Tuning a nanobody against a bacterial mRNA interferase

The target is a bacterial mRNA interferase: MKRGELWWASLPTPRGSEPGFRRPVVIVQSDMFTRSHIRTVIVAVVTTNVGLAEAPGNVMLTRGRNRLPKDSVINVSQVLTLDKSFLAGRVGHVSPRELAMLENGLRLVLAL

The starting nanobody, numbered sequentially along its chain: QLQLQESGPGLVKPSETLSLTCTVSGGSIKSYYDVWGWIRQPPGKGLEWIGHIYHGGFTFYNPSLENRVTISVDTSKNQFSLKLSSVTAADTAVYYCARGEFDEKTERPSVYRGQGTLVTVSS

Every structure here, and every verdict on whether a swap helps, hurts or preserves binding, is computed rather than measured.

1. Under Y33E and E101L, predicted affinity for the target goes down sharply. In the starting binder, Tyr33 of CDR1 rests against the target's Trp8, Thr48, Pro69 and Lys70, while Glu101 of CDR3 only grazes the target's Phe21. The new design cannot be placed reliably on the target. Trading a well-seated ring for a charge is a plausible cause, but the two swaps come together, so neither can be singled out. The start remains the current lead.

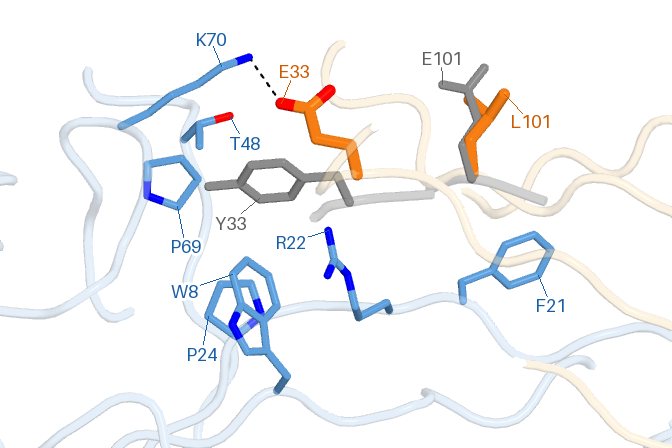
Y33E and E101L, with old side chains in gray, new ones in orange, and target residues including Trp8, Phe21 and Pro69 in blue. Only one of the repeated predictions is pictured each time, with dashes for its possible hydrogen bonds; the text follows the consensus of the predictions, so the two can differ.

2. The E101S variant brings a large predicted gain in affinity. This CDR3 position hardly meets the target either way: glutamate brushes the target's Phe21, and serine brushes Gly20 and Phe21. The contacts do not explain the gain, though the loop may settle more easily without a long, charged side chain here. E101S is carried forward in the new lead.

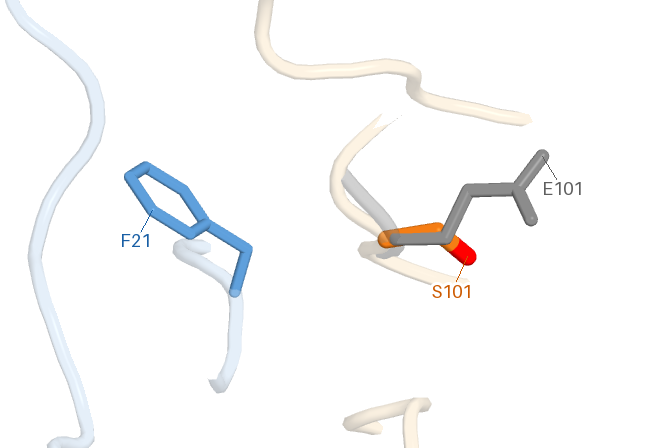
E101S beside the target's Phe21.

3. Swap in V35S and P109Y, and the nanobody ends up a far weaker binder in the prediction. In CDR1, Val35 leans on the target's Arg22, whereas serine hydrogen-bonds to the backbone of target Gly20. In CDR3, Pro109 sits against the target's Pro14 and Phe21, whereas tyrosine spreads over Thr13, Glu18 and Phe21 and bonds to the Pro19 backbone. The binder's Tyr54 also gains hydrogen bonds. These new polar contacts apparently do not make up for altering the fit of the compact, nonpolar originals.

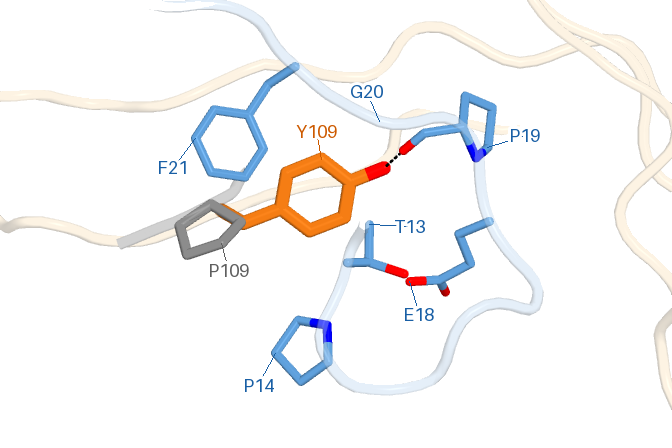
P109Y among the target's Thr13, Pro14, Glu18, Pro19 and Phe21.

4. If E104I were made, binding would be expected to suffer badly. Glu104 in CDR3 forms a salt bridge with the target's Arg23 and hydrogen-bonds to its Thr47 and the backbone of Thr48. An isoleucine side chain can do none of this, and it only skims the target's Thr47, Thr48 and Asn49. This polar patch seems to need a partner that can answer both its charge and its hydrogen-bond donors.

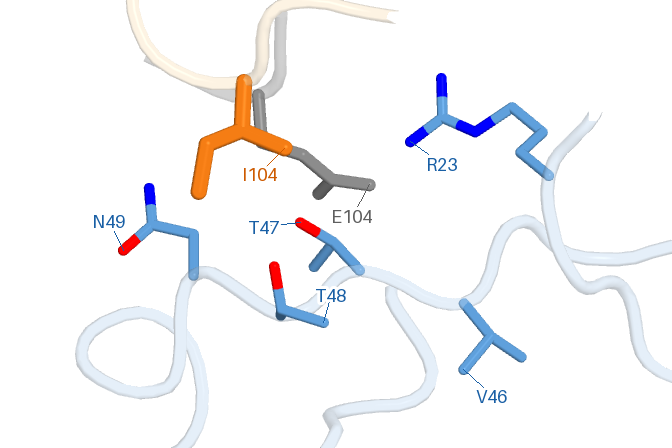
E104I with the target's Arg23, Thr47, Thr48 and Asn49.

5. Predicted binding after Y33N is far worse than that of the current lead. The binder's Tyr33 covers a broad patch made of the target's Trp8, Pro24, Thr48, Pro69 and Lys70, and with asparagine there, no trustworthy arrangement of the complex emerges. This time position 33 changes alone. Tryptophan and proline make good surfaces for an aromatic ring, and a short polar amide is probably a poor substitute.

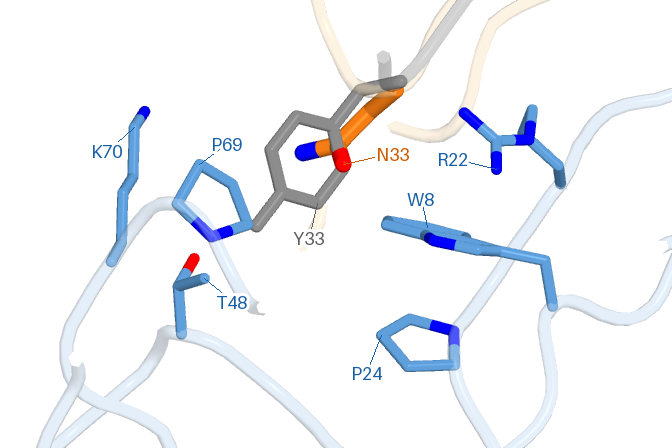
Y33N with the target's Trp8, Pro24, Thr48, Pro69 and Lys70.

6. Once F58V is introduced, the nanobody is predicted to bind neither more tightly nor more weakly. Phe58 in CDR2 lies against the target's Ser10 and Ala88, while the smaller valine just reaches Ala88. Losing most of that contact has no clear cost, which suggests that this ring contributes little. The current lead keeps Phe58.

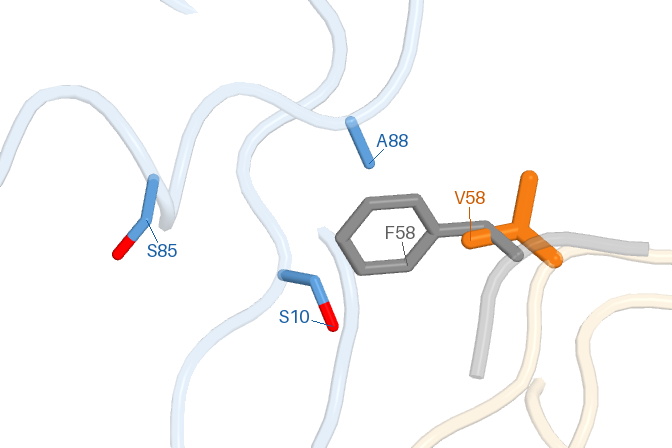
F58V near the target's Ser10, Ser85 and Ala88.

7. Under Y54R, computed affinity falls steeply. Tyr54 in CDR2 rests against the target's Arg22, and the arginine design has no dependable bound structure to inspect. Aromatic rings pair well with arginine's flat, positively charged end. The swap probably replaces that pairing with repulsion between like charges.

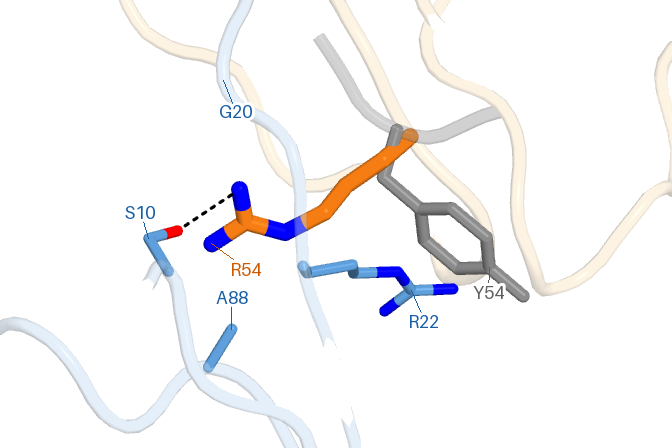
Y54R with the target's Ser10, Gly20, Arg22 and Ala88.

8. The F58T variant comes out about level with the current lead in predicted affinity. Like valine, threonine gives up this CDR2 position's contact with the target's Ser10 and keeps only a light touch on Ala88. A small side chain seems acceptable here whether it is polar or not. The swap is not kept.

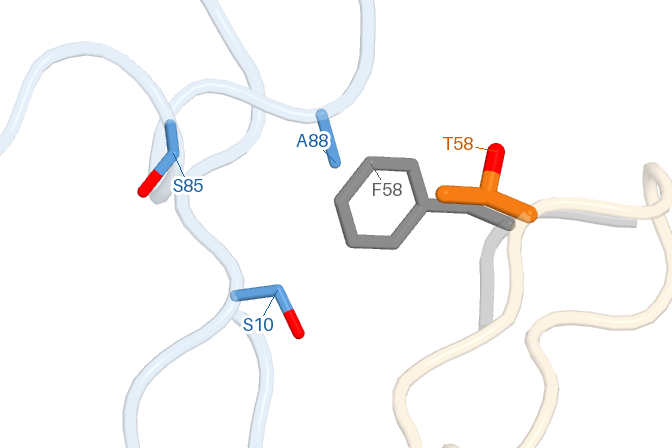
F58T near the target's Ser10, Ser85 and Ala88.

9. Swap in Y32F and G100D, and the modelled binder ends up much weaker. Tyr32 in CDR1 nestles against the target's Trp8 and Pro69, and its backbone hydrogen-bonds to target Arg22. Gly100 in CDR3 lies just within reach of the target's Pro19, Gly20 and Phe21. How the new design would sit is too uncertain to read contacts from. Putting a charge beside that largely nonpolar stretch looks more disruptive than removing a hydroxyl from a ring, but this design cannot separate the two.

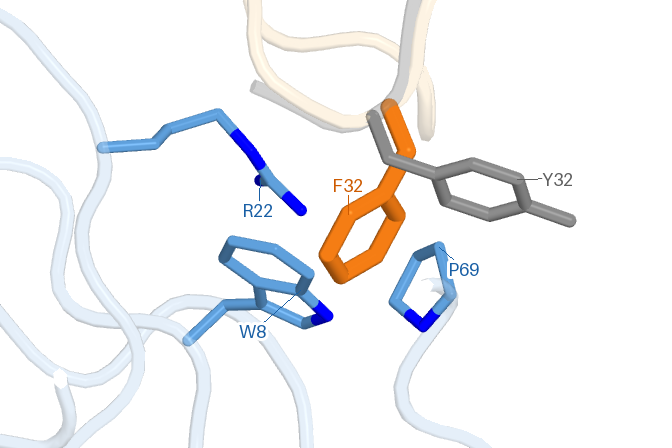
Y32F, laid onto the earlier design's pose, with the target's Trp8, Arg22 and Pro69.

10. If Y32E and Y33M were made, binding would be severely compromised, according to the prediction. The binder's Glu32 keeps the backbone hydrogen bond to target Arg22 but lets go of Trp8 and Pro69. Its neighbor Met33 retains only target Trp8 from the broad patch that tyrosine covers. Farther away, the binder's Glu104 loses its hydrogen bond to target Thr47. Flexible chains appear unable to reproduce the surface that the paired CDR1 rings offer.

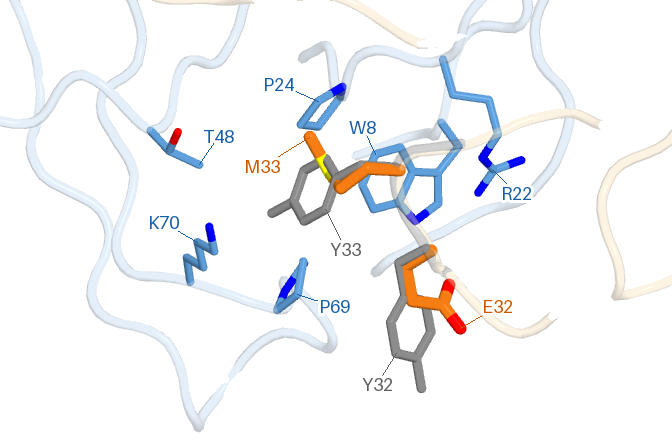
Y32E and Y33M with the target's Trp8, Arg22, Pro24, Thr48, Pro69 and Lys70.

11. Predicted binding after F60R and E104D is better than that of the current lead. In CDR2, Arg60 keeps phenylalanine's contact with the target's Phe86 and adds Ser10. In CDR3, the shorter Asp104 preserves the salt bridge to target Arg23 and the bond to the Thr48 backbone, while trading a hydrogen bond with Thr47 for one with Thr48. The binder's Glu107 also gains a hydrogen bond to target Gln78. Either swap, or both, could account for the improvement, and both join E101S in the new lead.

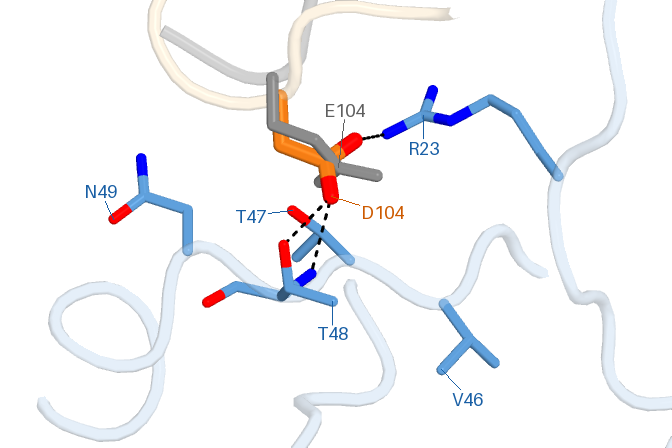
E104D with the target's Arg23, Thr47, Thr48 and Asn49.

12. Once F58Y is introduced, the binder's computed affinity stays about the same. Tyrosine keeps the CDR2 ring against the target's Ser10 and Ala88 and adds a hydrogen bond to the backbone of Ser85. That bond may do little more than replace one with water. Together with valine and threonine, this marks position 58 as tolerant, and the current lead is unchanged.

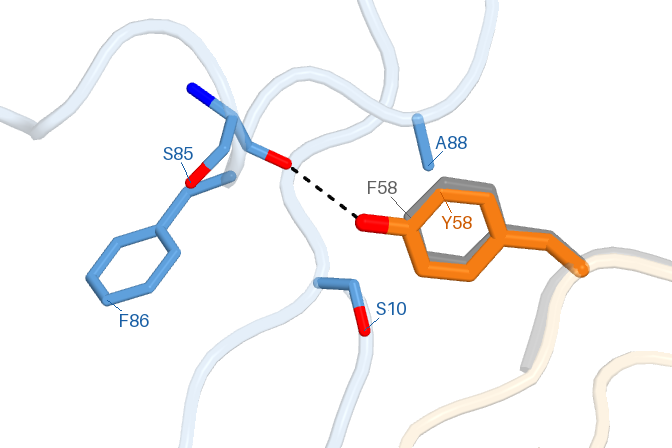
F58Y near the target's Ser10, Ser85, Phe86 and Ala88.

13. Under Y54R, now made in the lead that carries Arg60 and Asp104, predicted affinity again drops a long way. The swap removes the CDR2 ring that lies against the target's Arg22, and once more no reliable complex results. Seeing this in two backgrounds supports the idea that a positive charge is a poor neighbor for that arginine.

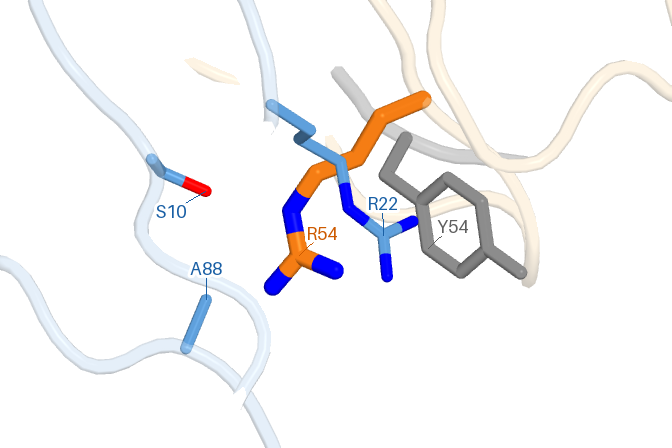
Y54R with the target's Ser10, Arg22 and Ala88.

14. The P109Y variant shows a large predicted loss of affinity. Tyrosine keeps the CDR3 proline's contacts with the target's Thr13 and Phe21 and adds a hydrogen bond to the Pro19 backbone. The binder's Val35 and Asp104 gain contacts too, but its Tyr33 loses target Thr48 and Lys70, and its framework Trp49 loses target Pro19. The larger ring, or the loss of proline's rigidity, may shift the whole binder. This swap is damaging by itself, so it could also account for the result of design 3.

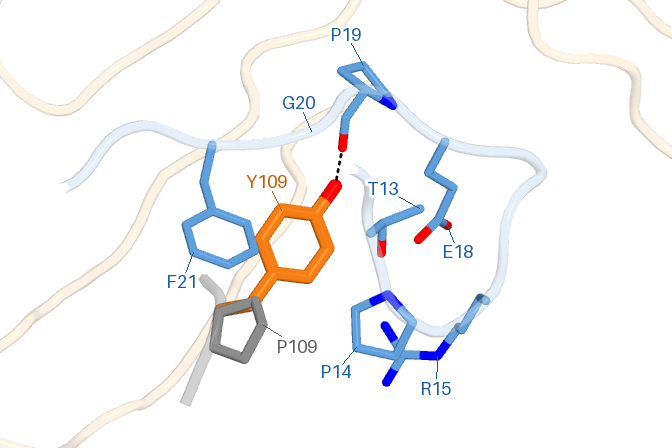
P109Y among the target's Thr13, Pro14, Pro19 and Phe21.

15. Swap in G100V and the nanobody ends up a stronger binder in the prediction. Glycine at this CDR3 position scarcely reaches the target's Pro19 and Gly20, whereas valine fits against Pro19 and Phe21. The surroundings adjust: the binder's Trp49 and His52 both pick up target Pro14, and Trp49 forms a backbone-to-backbone hydrogen bond with target Gly16. Some contacts go, including the bond from His52 to the target's Gly20 backbone. A small hydrophobic side chain probably fills space that glycine leaves empty, and G100V is carried forward.

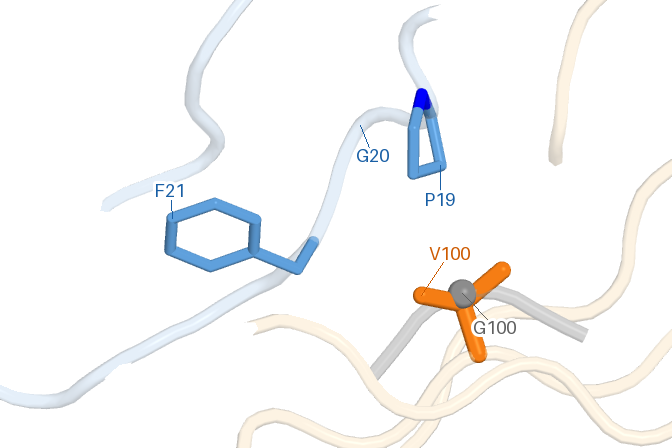
G100V beside the target's Pro19, Gly20 and Phe21.

16. If D104W and P109F were made, binding would be expected to weaken greatly. In the current lead's CDR3, Asp104 holds the target's Arg23 and Thr48 through a salt bridge and hydrogen bonds, and Pro109 sits against target Pro19 and Phe21. With bulky rings at both positions, the binder's placement becomes uncertain. The effects cannot be separated, although each swap resembles one that hurts alone: removing the acid at 104, or putting an aromatic ring at 109.

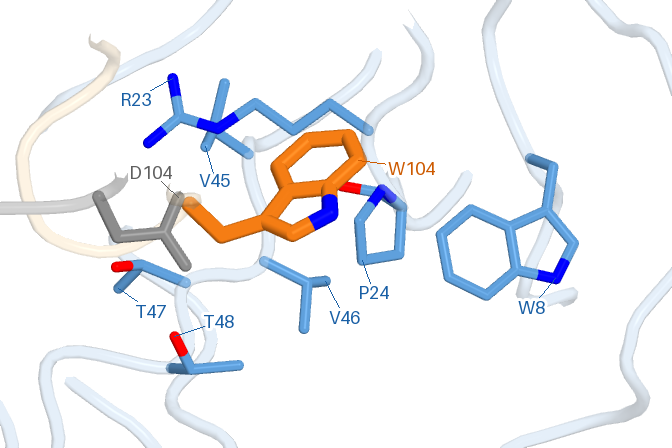
D104W, laid onto the earlier design's pose, with target residues including Arg23, Thr47 and Thr48.

17. Modelled binding after R60H and D104A is much worse than that of the current lead. In CDR2, histidine keeps arginine's hydrogen bond to the backbone of target Ser10 and also bonds to its side chain, but lies against Ser10 and Pro12 instead of Pro14 and Phe86. In CDR3, alanine loses the salt bridge to target Arg23 and the hydrogen bonds to Thr48. The binder's Trp49 and His52 also slip off target Pro14. The missing acid echoes design 4, though R60H may contribute as well.

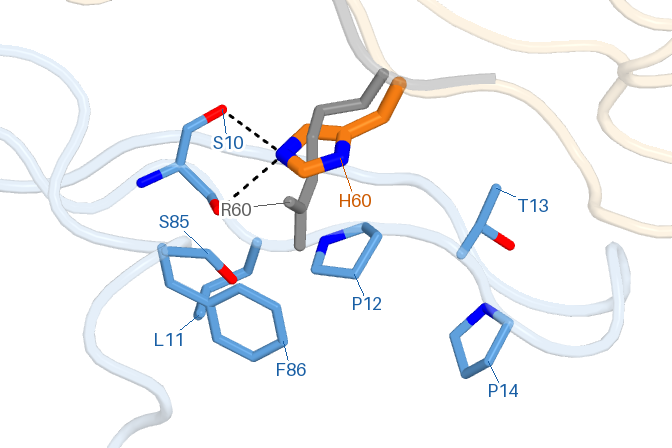
R60H with the target's Ser10, Pro12, Pro14 and Phe86.

18. Once Y32E is introduced, the nanobody is predicted to become a weaker binder. Glutamate at this CDR1 position still touches the target's Trp8 and Pro69, but the backbone hydrogen bond to target Arg22 disappears. In design 10, it keeps that bond and loses the other contacts instead. The tyrosine ring may position the loop so that both are possible at once. The current lead keeps Tyr32.

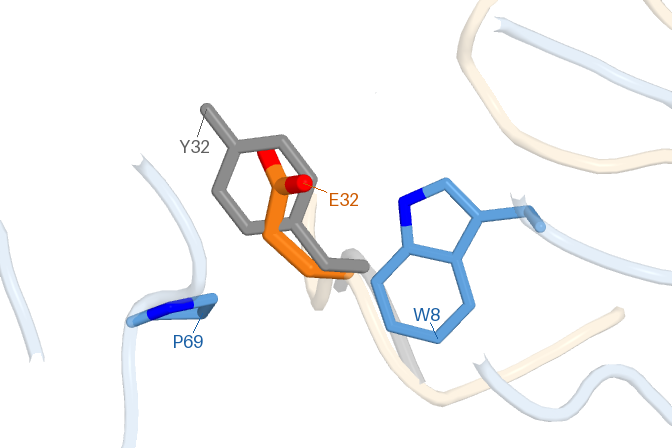
Y32E beside the target's Trp8 and Pro69.

The best of the series is design 15, which carries F60R, G100V, E101S and E104D. Its interface is modelled with confidence, and it is predicted to bind far better than the start.

Its sequence is: QLQLQESGPGLVKPSETLSLTCTVSGGSIKSYYDVWGWIRQPPGKGLEWIGHIYHGGFTRYNPSLENRVTISVDTSKNQFSLKLSSVTAADTAVYYCARVSFDDKTERPSVYRGQGTLVTVSS

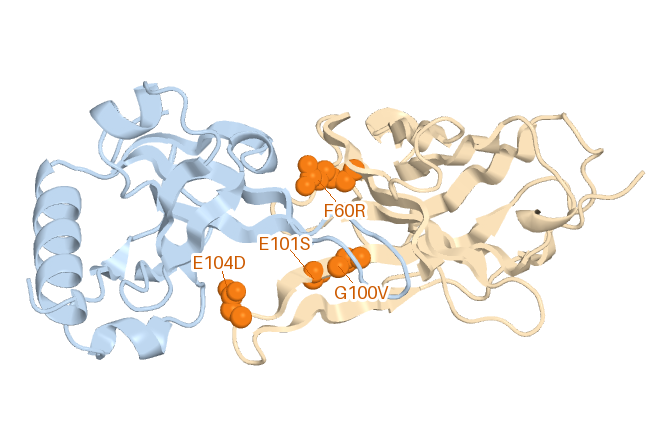
The final complex, with the target in pale blue, the binder in pale orange, and side chains that differ from the start as orange spheres.

So what does this target want from a binder? The predictions favor tyrosines at binder positions 32 and 33, covering the target's Trp8 and Pro69, and another at 54, against its Arg22. They favor an acid at binder position 104 to meet the target's Arg23, Thr47 and Thr48, with the best design pairing aspartate there with arginine at 60. Around the target's Pro19 and Phe21, they favor compact, nonpolar residues on the binder, valine at 100 and proline at 109, along with a small serine at 101. The binder's Trp49 and Phe102 also line the interface, but no swap tests them.

Binder position 58 is forgiving, accepting valine, threonine or tyrosine with little predicted change. The predictions argue against replacing the CDR1 rings with polar or charged side chains, putting arginine at 54, removing the acid at 104, or placing an aromatic ring at 109, even when it brings a new hydrogen bond.